Antibody design against an HPr family phosphocarrier protein

The target is an HPr family phosphocarrier protein from Eubacteriales.

Target sequence: MIKTQVDLRNHNIIGRERAALIASTASRFQSTLTLERDGIVLNLKSMIGLLSQTIPKDGQIWVVADGVDEKDATEAVMKVLQL

Starting antibody Fv, numbered sequentially along each chain: VH: EVQLVESGGGLIQPGGSLRLSCVVSGFTVSSYIMSWIRQAPGKGLEWVSVIWIDGYTDYADSVKGRFTISRDSSQNTLYLQMNSLRAEDTAVYYCARRAGSRLAWGQGTLVTVSS VL: DIQMTQSPSPLSASVGDRVTITCQASQDIFSFLNWYQQKPGKAPKLLIHDATKLEAGVPSRFSGSGSGTDFTFTISSLQPEDIATYYCQQNLWVRVTFGGGTKVEIK

Folding the sequences together gives this model.
Amino acid sequence: MIKTQVDLRNHNIIGRERAALIASTASRFQSTLTLERDGIVLNLKSMIGLLSQTIPKDGQIWVVADGVDEKDATEAVMKVLQL
Amino acid sequence: EVQLVESGGGLIQPGGSLRLSCVVSGFTVSSYIMSWIRQAPGKGLEWVSVIWIDGYTDYADSVKGRFTISRDSSQNTLYLQMNSLRAEDTAVYYCARRAGSRLAWGQGTLVTVSS
Amino acid sequence: DIQMTQSPSPLSASVGDRVTITCQASQDIFSFLNWYQQKPGKAPKLLIHDATKLEAGVPSRFSGSGSGTDFTFTISSLQPEDIATYYCQQNLWVRVTFGGGTKVEIK
């Protein structure tokens, strides 16, 4: 399991195009991929979840990857989250 | 063994409707991102529609409002409902499963839209 | 949408020739590019995934290289059974897009 802090304070609300890119990228990997803050968990592979935008973007937010490809998954997801 | 088998293609007049089926085996249809991809005779490959694992759907602009992708987990089948068919919809339609970096393809079903 | 520009199309070569096909993406797709072979009347067959990774059972004369926006597919020594149309496909977005195809023919 890899847990990586990410700063999303300078990013806009996740719209349909950005959600599709994030979820498409995350869905390439076998590892579970979540965005987490203080017990709130957002599945990075879920279009419906990403479009709900339930995680506040200020403060400490973590990308959590767990699985056989967790290193590659983390690298790819971090790139598209920070676009 | 992963298999995808398309059916329901045929000859139809413009304005008509067809429903394509893709029976899958070796996996559960709702556990993967599933797509329809088409190829007009002598032309390249064109994405048509996708259904995400969570049920979210999307369509190419050329078919939006006329085509509907759906799935039935109890029958392990992906569907494409095609309404208001046009001559430019003539193509072989492929069912595809996205698994990681790979697409697995069926053999396709031919849809011909002609007067 | 991510546009894929593929060249050449068509291509004529002799048995034993080195064949090179290029593919350019309209934006950075990292290494998320696949190469397919399609013979008449058949579905596309995956040869290479993630730009460079050969599928099981695919002969070693096929190879891929590149990343970002520029990708290359090579047949090191063209064989008669390699007559087909070859497509690149980006796999970054679920709205997958394909190059226009390269029909490879024997002179």
């Amino acid at each position: 399991m890899i847990k990586t802090q990410v700063d999303l304070r300078n990013h806009n609300i996740i719209g349909r195009e950005r959600a599709a890119l994030i979820a498409s990228t995350a869905s390439r990997f076998q590892s579970t991929l979540t965005l987490e803050r203080d017990g709130i968990v957002l599945n990075l592979k879920s279009m419906i979840g990403l479009l709900s935008q339930t995680i506040p973007k200020d403060g400490q937010i973590w990308v959590v990857a767990d699985g056989v490809d967790e290193k590659d998954a983390t690298e790819a997801v971090m790139k598209v989250l920070q676009l | 063994e992963v298999q995808l088998v398309e059916s329901g293609g045929g000859l139809i007049q413009p304005g008509g409707s067809l429903r394509l089926s893709c029976v899958v085996s070796g996996f559960t249809v709702s556990s993967y991102i599933m797509s329809w991809i088409r190829q007009a005779p002598g032309k390249g490959l064109e994405w048509v529609s996708v259904i995400w694992i969570d049920g979210y759907t999307d369509y190419a602009d050329s078919v939006k409002g006329r085509f509907t992708i759906s799935r039935d987990s109890s029958q392990n089948t992906l569907y494409l409902q095609m309404n208001s068919l046009r001559a430019e919809d003539t193509a072989v339609y492929y069912c595809a499963r996205r698994a990681g970096s790979r697409l697995a393809w069926g053999q396709g079903t031919l849809v011909t839209v002609s007067s | 949408d991510i546009q894929m520009t593929q060249s050449p199309s068509p291509l004529s070569a002799s048995v034993g020739d080195r064949v090179t096909i290029t593919c350019q993406a309209s934006q950075d797709i990292f290494s998320f590019l696949n190469w397919y072979q399609q013979k008449p009347g058949k579905a596309p067959k995956l040869l290479i995934h993630d730009a460079t990774k050969l599928e099981a059972g695919v002969p070693s004369r096929f190879s891929g290289s590149g990343s970002g926006t520029d990708f290359t597919f090579t047949i090191s020594s063209l064989q008669p059974e390699d007559i087909a149309t070859y497509y690149c496909q980006q796999n970054l977005w679920v709205r997958v897009t394909f190059g226009g195809g390269t029909k490879v023919e024997i002179k």

Every structure and effect reported here comes from computational prediction rather than measurement.

1. With heavy-chain D58E/R98K/G100D and light-chain F32Y, computed binding goes down sharply. In the template, the best design so far, heavy-chain D58 forms a salt bridge with target R16, and heavy-chain R98 hydrogen-bonds to target S24. The variant cannot be placed reliably, so the fate of these contacts is unknown. The template stays.

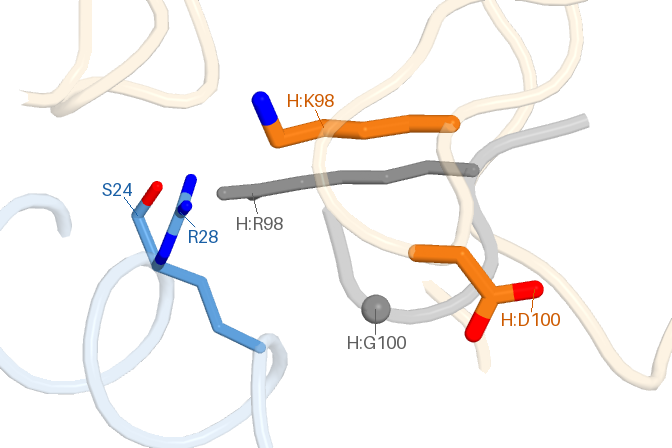
Heavy-chain R98K/G100D near target S24 and R28, with old side chains in gray, new ones in orange and target residues in blue. Here and below, any dashes link polar atoms that lie close in one sampled model; the discussion ignores those that don't recur across predictions.

2. Heavy-chain Y56H with light-chain L92R is expected to reduce affinity greatly. The tyrosine originally rests on target M47 and L51, and the leucine on target L21. No dependable binding mode emerges, perhaps because both replacements bring more polar groups to hydrophobic surfaces. Neither is kept.

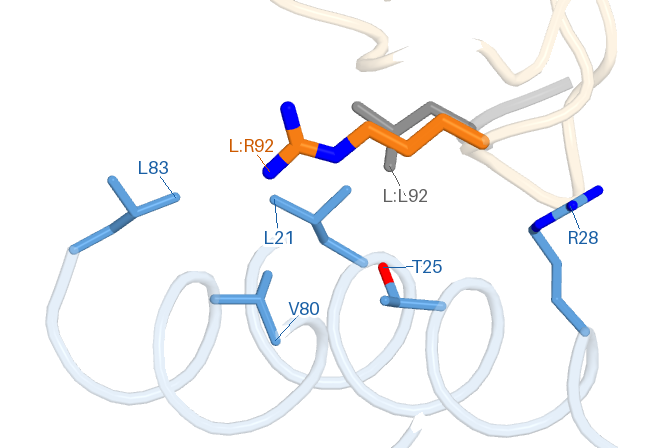
Light-chain L92R with target L21, T25, R28, V80 and L83.

3. Heavy-chain Y56S with light-chain F32R is computed to be highly unfavorable. Serine is probably too small to cover target M47 and L51, while arginine puts a positive charge where phenylalanine lay against target R28. The variant's placement is too uncertain to confirm either explanation, and it is dropped.

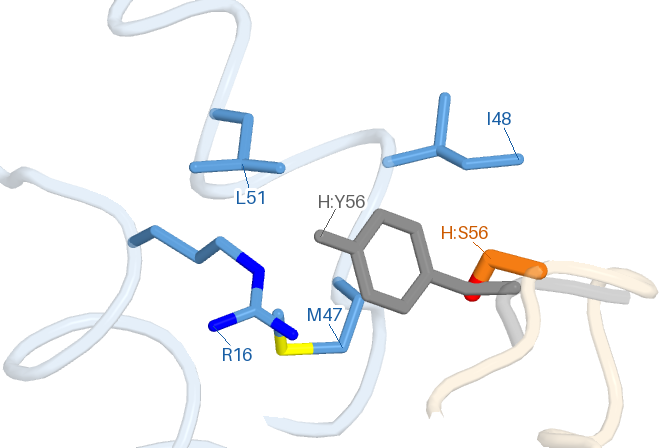
Heavy-chain Y56S, laid onto the template's pose, with target R16, M47, I48 and L51.

4. Computed binding falls steeply with heavy-chain D58K/R98N and light-chain F30M/R95I. Lysine at heavy-chain 58 would repel target R16, the aspartate's former partner. However, the other replacements also alter residues beside target S24, K79 and R16, and no trustworthy complex is obtained. The starting design remains the template.

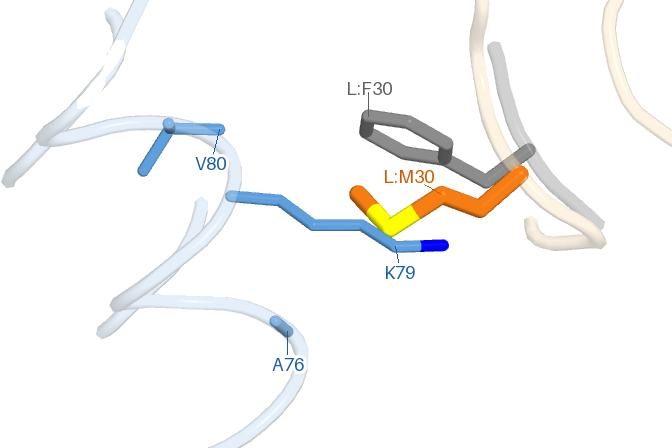
Light-chain F30M with target A76, K79 and V80.

5. Light-chain F32Y/N91D is expected to enhance affinity. Tyrosine lies against target R28 as phenylalanine did. Aspartate keeps the backbone hydrogen bond to R28 and adds a salt bridge, making charge pairing a plausible source of the gain, although neither replacement is tested alone. Both enter the template.

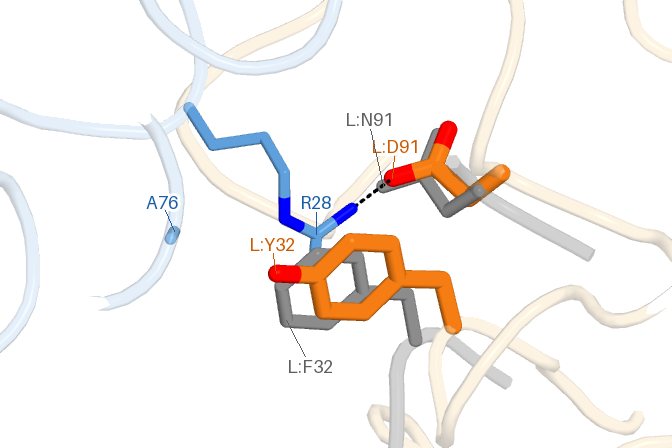
Light-chain F32Y/N91D with target R28 and A76.

6. Heavy-chain W52F with light-chain F30L/V94E/R95P is computed to be favorable. Phenylalanine retains the tryptophan's contacts with target A20, A23, S24 and M47, and leucine still touches target K79. Glutamate gives up a backbone hydrogen bond to S24 but lies along both A20 and S24, while proline removes a positive charge near target R16. Heavy-chain I33 now reaches S24 and S27 of the target, and heavy-chain I53 reaches S27. This packing may outweigh the loss of the heavy-chain R98 hydrogen bonds to S24 and the light-chain D50 salt bridge to target R28. All four replacements carry forward.

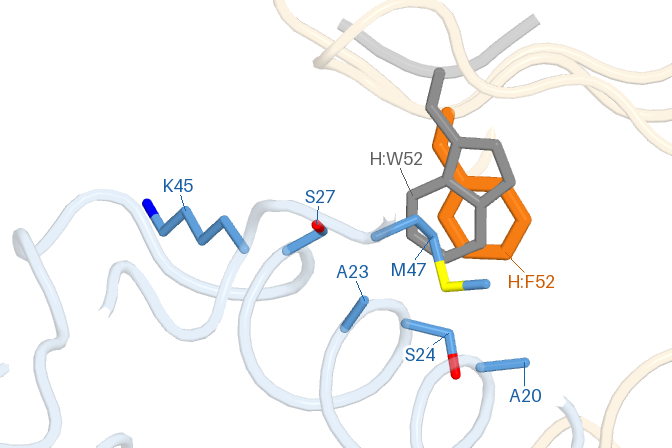
Heavy-chain W52F with target A20, A23, S24, S27 and M47.

7. Heavy-chain R98E/S101T lowers computed binding. Glutamate removes a like charge near target R28 but finds no lasting partner, and threonine only grazes R28, as serine did. These contacts do not account for the decline. The template is unchanged.

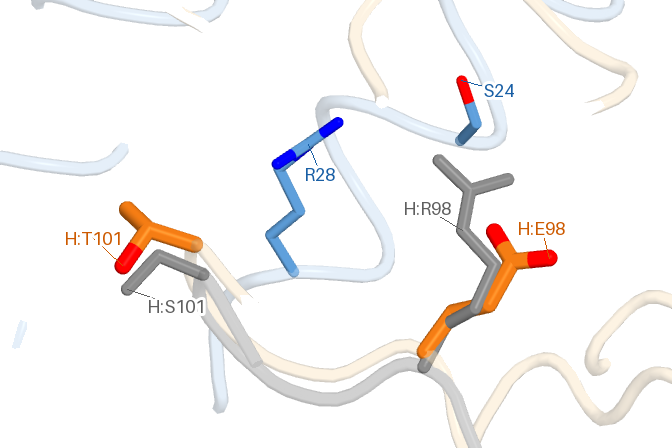
Heavy-chain R98E/S101T with target S24 and R28.

8. A large drop in affinity is expected from heavy-chain F52L with light-chain E94F. Leucine keeps target M47 but loses A20, A23 and S24, and the new phenylalanine touches only A20. Heavy-chain I33 and I53 also lose contacts. Hydrogen bonds gained by heavy-chain Y56 and R98 do not compensate, suggesting that coverage of this helix matters more. The pair is discarded.

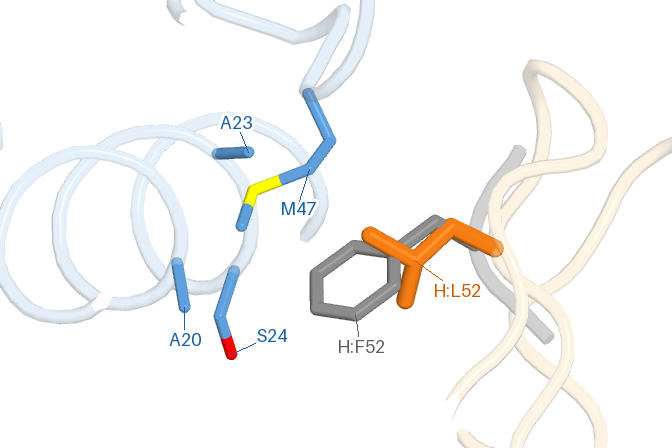
Heavy-chain F52L with target A20, A23, S24 and M47.

9. Light-chain L30F, which restores the starting residue, is computed to be unfavorable. The ring keeps the contact with target K79 and adds target L83, so lost contacts cannot explain the result. Leucine stays, and this single replacement suggests that it contributed to the gain in round 6.

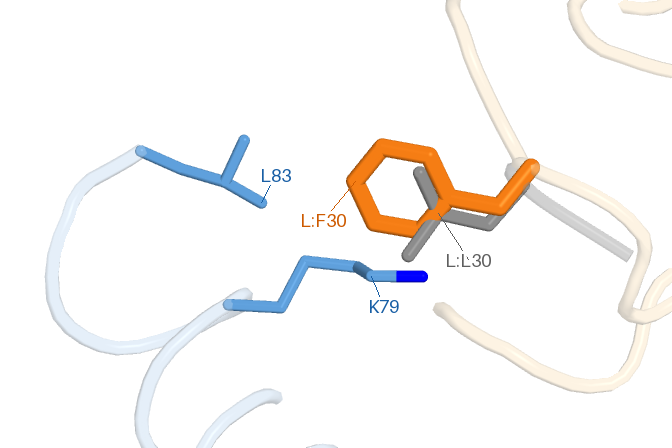
Light-chain L30F with target K79 and L83.

10. Computed binding goes up with light-chain E55Q. Neither residue makes a persistent target contact, so the effect of removing the charge appears indirect. Elsewhere, heavy-chain Y56 gains a hydrogen bond to target R16, heavy-chain A99 settles against target R28, and heavy-chain R102 hydrogen-bonds to the R28 backbone. The variant becomes the template.

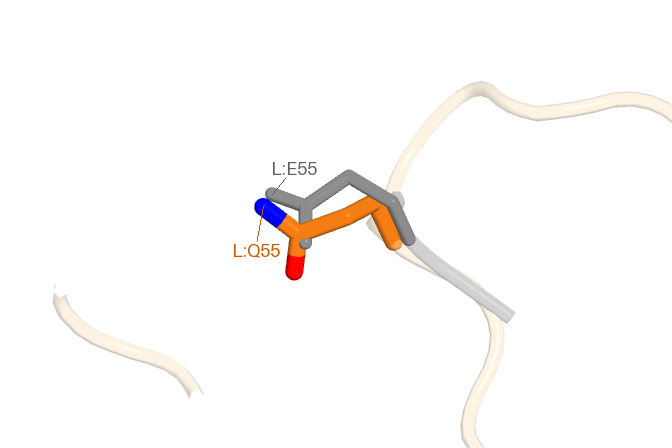
Light-chain E55Q, with no target residue close enough to be drawn.

11. Heavy-chain F52W with light-chain D91N/E94V/P95R is expected to reduce affinity substantially. All four are reversions. Tryptophan touches the same target residues as phenylalanine, but asparagine loses the salt bridge to target R28, and heavy-chain I33 and I53 lose their packing on the helix. Light-chain V94 and heavy-chain R98 regain hydrogen bonds to target S24, again apparently a poor exchange for that packing. The template holds.

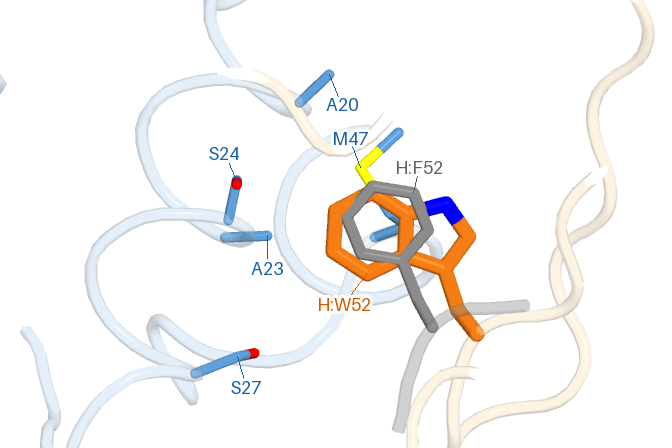
Heavy-chain F52W with target A20, A23, S24, S27 and M47.

12. With heavy-chain D54Y/A99Y and light-chain D50E/D91Q, computed binding goes down. Heavy-chain D54 hydrogen-bonds to target S46 and the backbone of M47 and I48, a typical role for aspartate at the start of a helix. Tyrosine trades these bonds for one to target N43. Heavy-chain Y99 leaves target R28, and both light-chain salt bridges to R28 disappear, including the one D50 had recovered. Any of these losses could contribute, and nothing is retained.

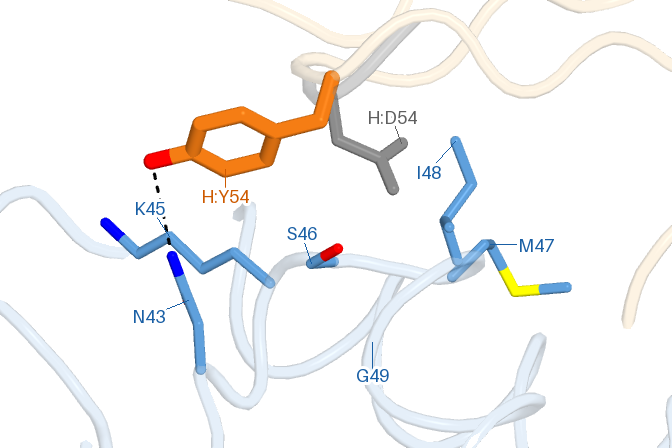
Heavy-chain D54Y with target N43, K45, S46, M47 and I48.

13. Heavy-chain G100E is computed to be unfavorable. Despite its opposite charge, glutamate merely brushes target R28, as glycine did, while heavy-chain A99 and R102 lose their contacts with that residue. Glycine may permit a loop shape that supports these neighbors, and it remains in the template.

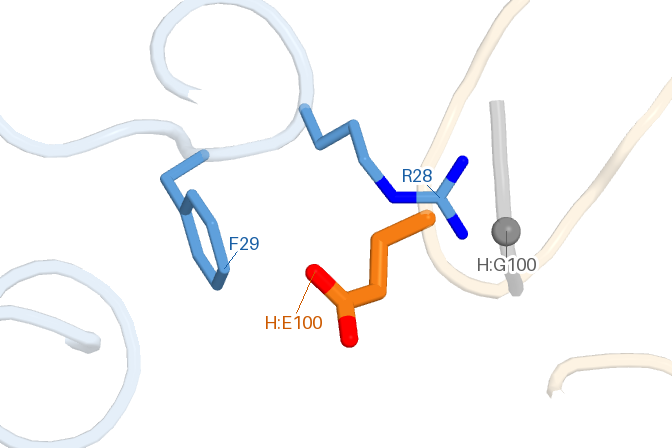
Heavy-chain G100E with target R28 and F29.

14. Heavy-chain Y56D is expected to reduce affinity severely. Aspartate turns the hydrogen bond with target R16 into a salt bridge and still touches M47, but abandons I48 and L51. Heavy-chain F52 also loses target A23 and S24. The ring's hydrophobic coverage seems worth more than the charge pair, consistent with rounds 2 and 3. Tyrosine stays.

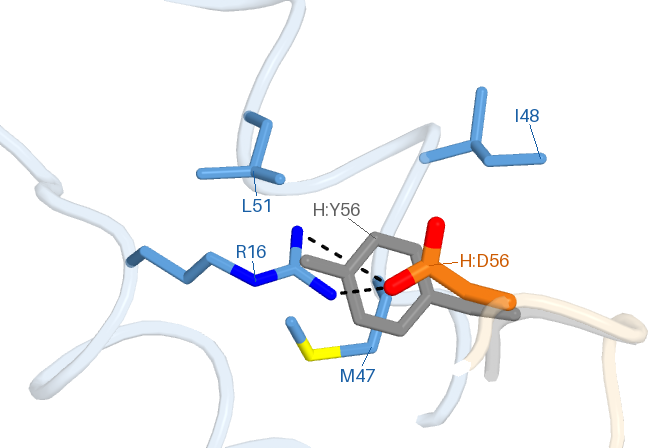
Heavy-chain Y56D with target R16, M47, I48 and L51.

15. Computed binding drops markedly with heavy-chain I33P and light-chain E94R. Proline keeps target S27 but loses S24, whereas arginine touches target A20 and S24 as glutamate did. Heavy-chain I53, A99 and R102 lose contacts too. A distorted loop or the added positive charge could be responsible, and both replacements are dropped.

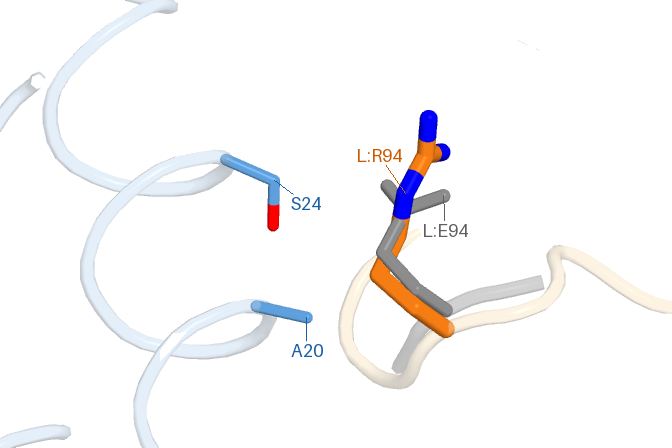
Light-chain E94R with target A20 and S24.

16. Heavy-chain F52W/D58Y is computed to be strongly unfavorable. Tryptophan loses target S24, and tyrosine leans on target R16 without replacing the salt bridge. The heavy-chain Y56 hydrogen bond to R16 also disappears. The weakened hold on R16 is a plausible cause, though the larger ring at heavy-chain 52 may share responsibility. The template is kept.

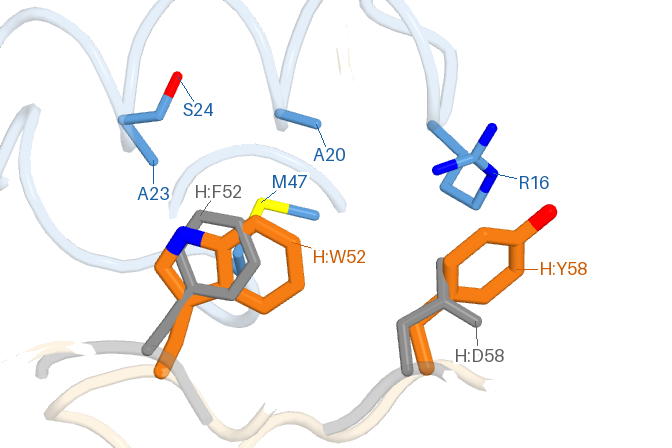
Heavy-chain F52W/D58Y with target R16, A20, A23, S24 and M47.

17. Heavy-chain A99P/G100D with light-chain D91K/L92V is expected to reduce affinity greatly. Lysine brings a positive charge to a position that paired with target R28. The other replacements alter the heavy-chain loop beside R28 and shorten the side chain touching target L21. With no credible pose, their effects cannot be separated, and none is adopted.

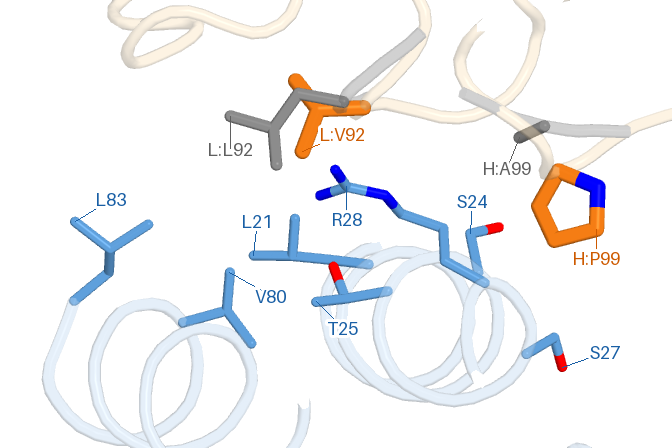
Light-chain L92V and heavy-chain A99P with target L21, S24, S27 and R28.

The best design overall is the template from round 10, carrying heavy-chain W52F and light-chain F30L/F32Y/E55Q/N91D/V94E/R95P. Its interface is modelled with confidence, and its computed binding is far better than that of the starting design.

Final sequence: VH: EVQLVESGGGLIQPGGSLRLSCVVSGFTVSSYIMSWIRQAPGKGLEWVSVIFIDGYTDYADSVKGRFTISRDSSQNTLYLQMNSLRAEDTAVYYCARRAGSRLAWGQGTLVTVSS VL: DIQMTQSPSPLSASVGDRVTITCQASQDILSYLNWYQQKPGKAPKLLIHDATKLQAGVPSRFSGSGSGTDFTFTISSLQPEDIATYYCQQDLWEPVTFGGGTKVEIK

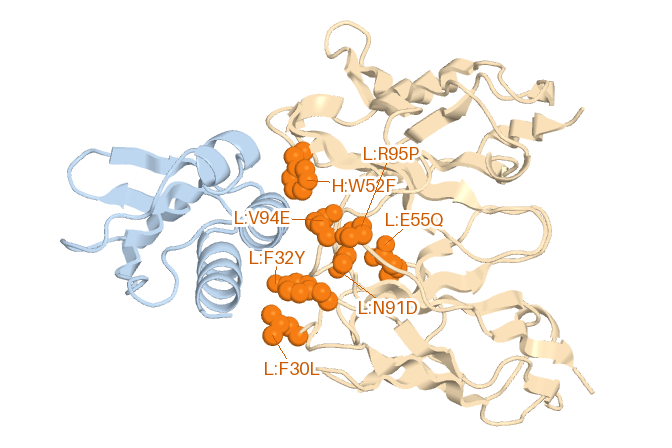
The final complex, with the target in pale blue, the binder in pale orange and side chains that differ from the start as orange spheres.

The predictions favor a binder that pairs acidic residues with two target arginines and packs closely between them. Target R28 takes aspartates at light-chain 50 and 91 and an aromatic ring at light-chain 32, with small residues at heavy-chain 99 and 100. Target R16 takes aspartate at heavy-chain 58. The target helix from E17 to S27 suits largely hydrophobic coverage by heavy-chain I33, F52 and I53 and light-chain L92 and W93, joined by light-chain E94. Around target S46 to L51, the models favor heavy-chain D54 for hydrogen bonding and Y56 for broad packing. Leucine at light-chain 30 and glutamine at light-chain 55 are also preferred, for less evident reasons.

The predictions argue against trading the heavy-chain Y56 ring for a salt bridge, or adding glutamate at heavy-chain 100 merely because target R28 is near. Less certainly, since these changes come in combinations, they disfavor positive charges facing either arginine and the exchange of helix packing for hydrogen bonds to target S24.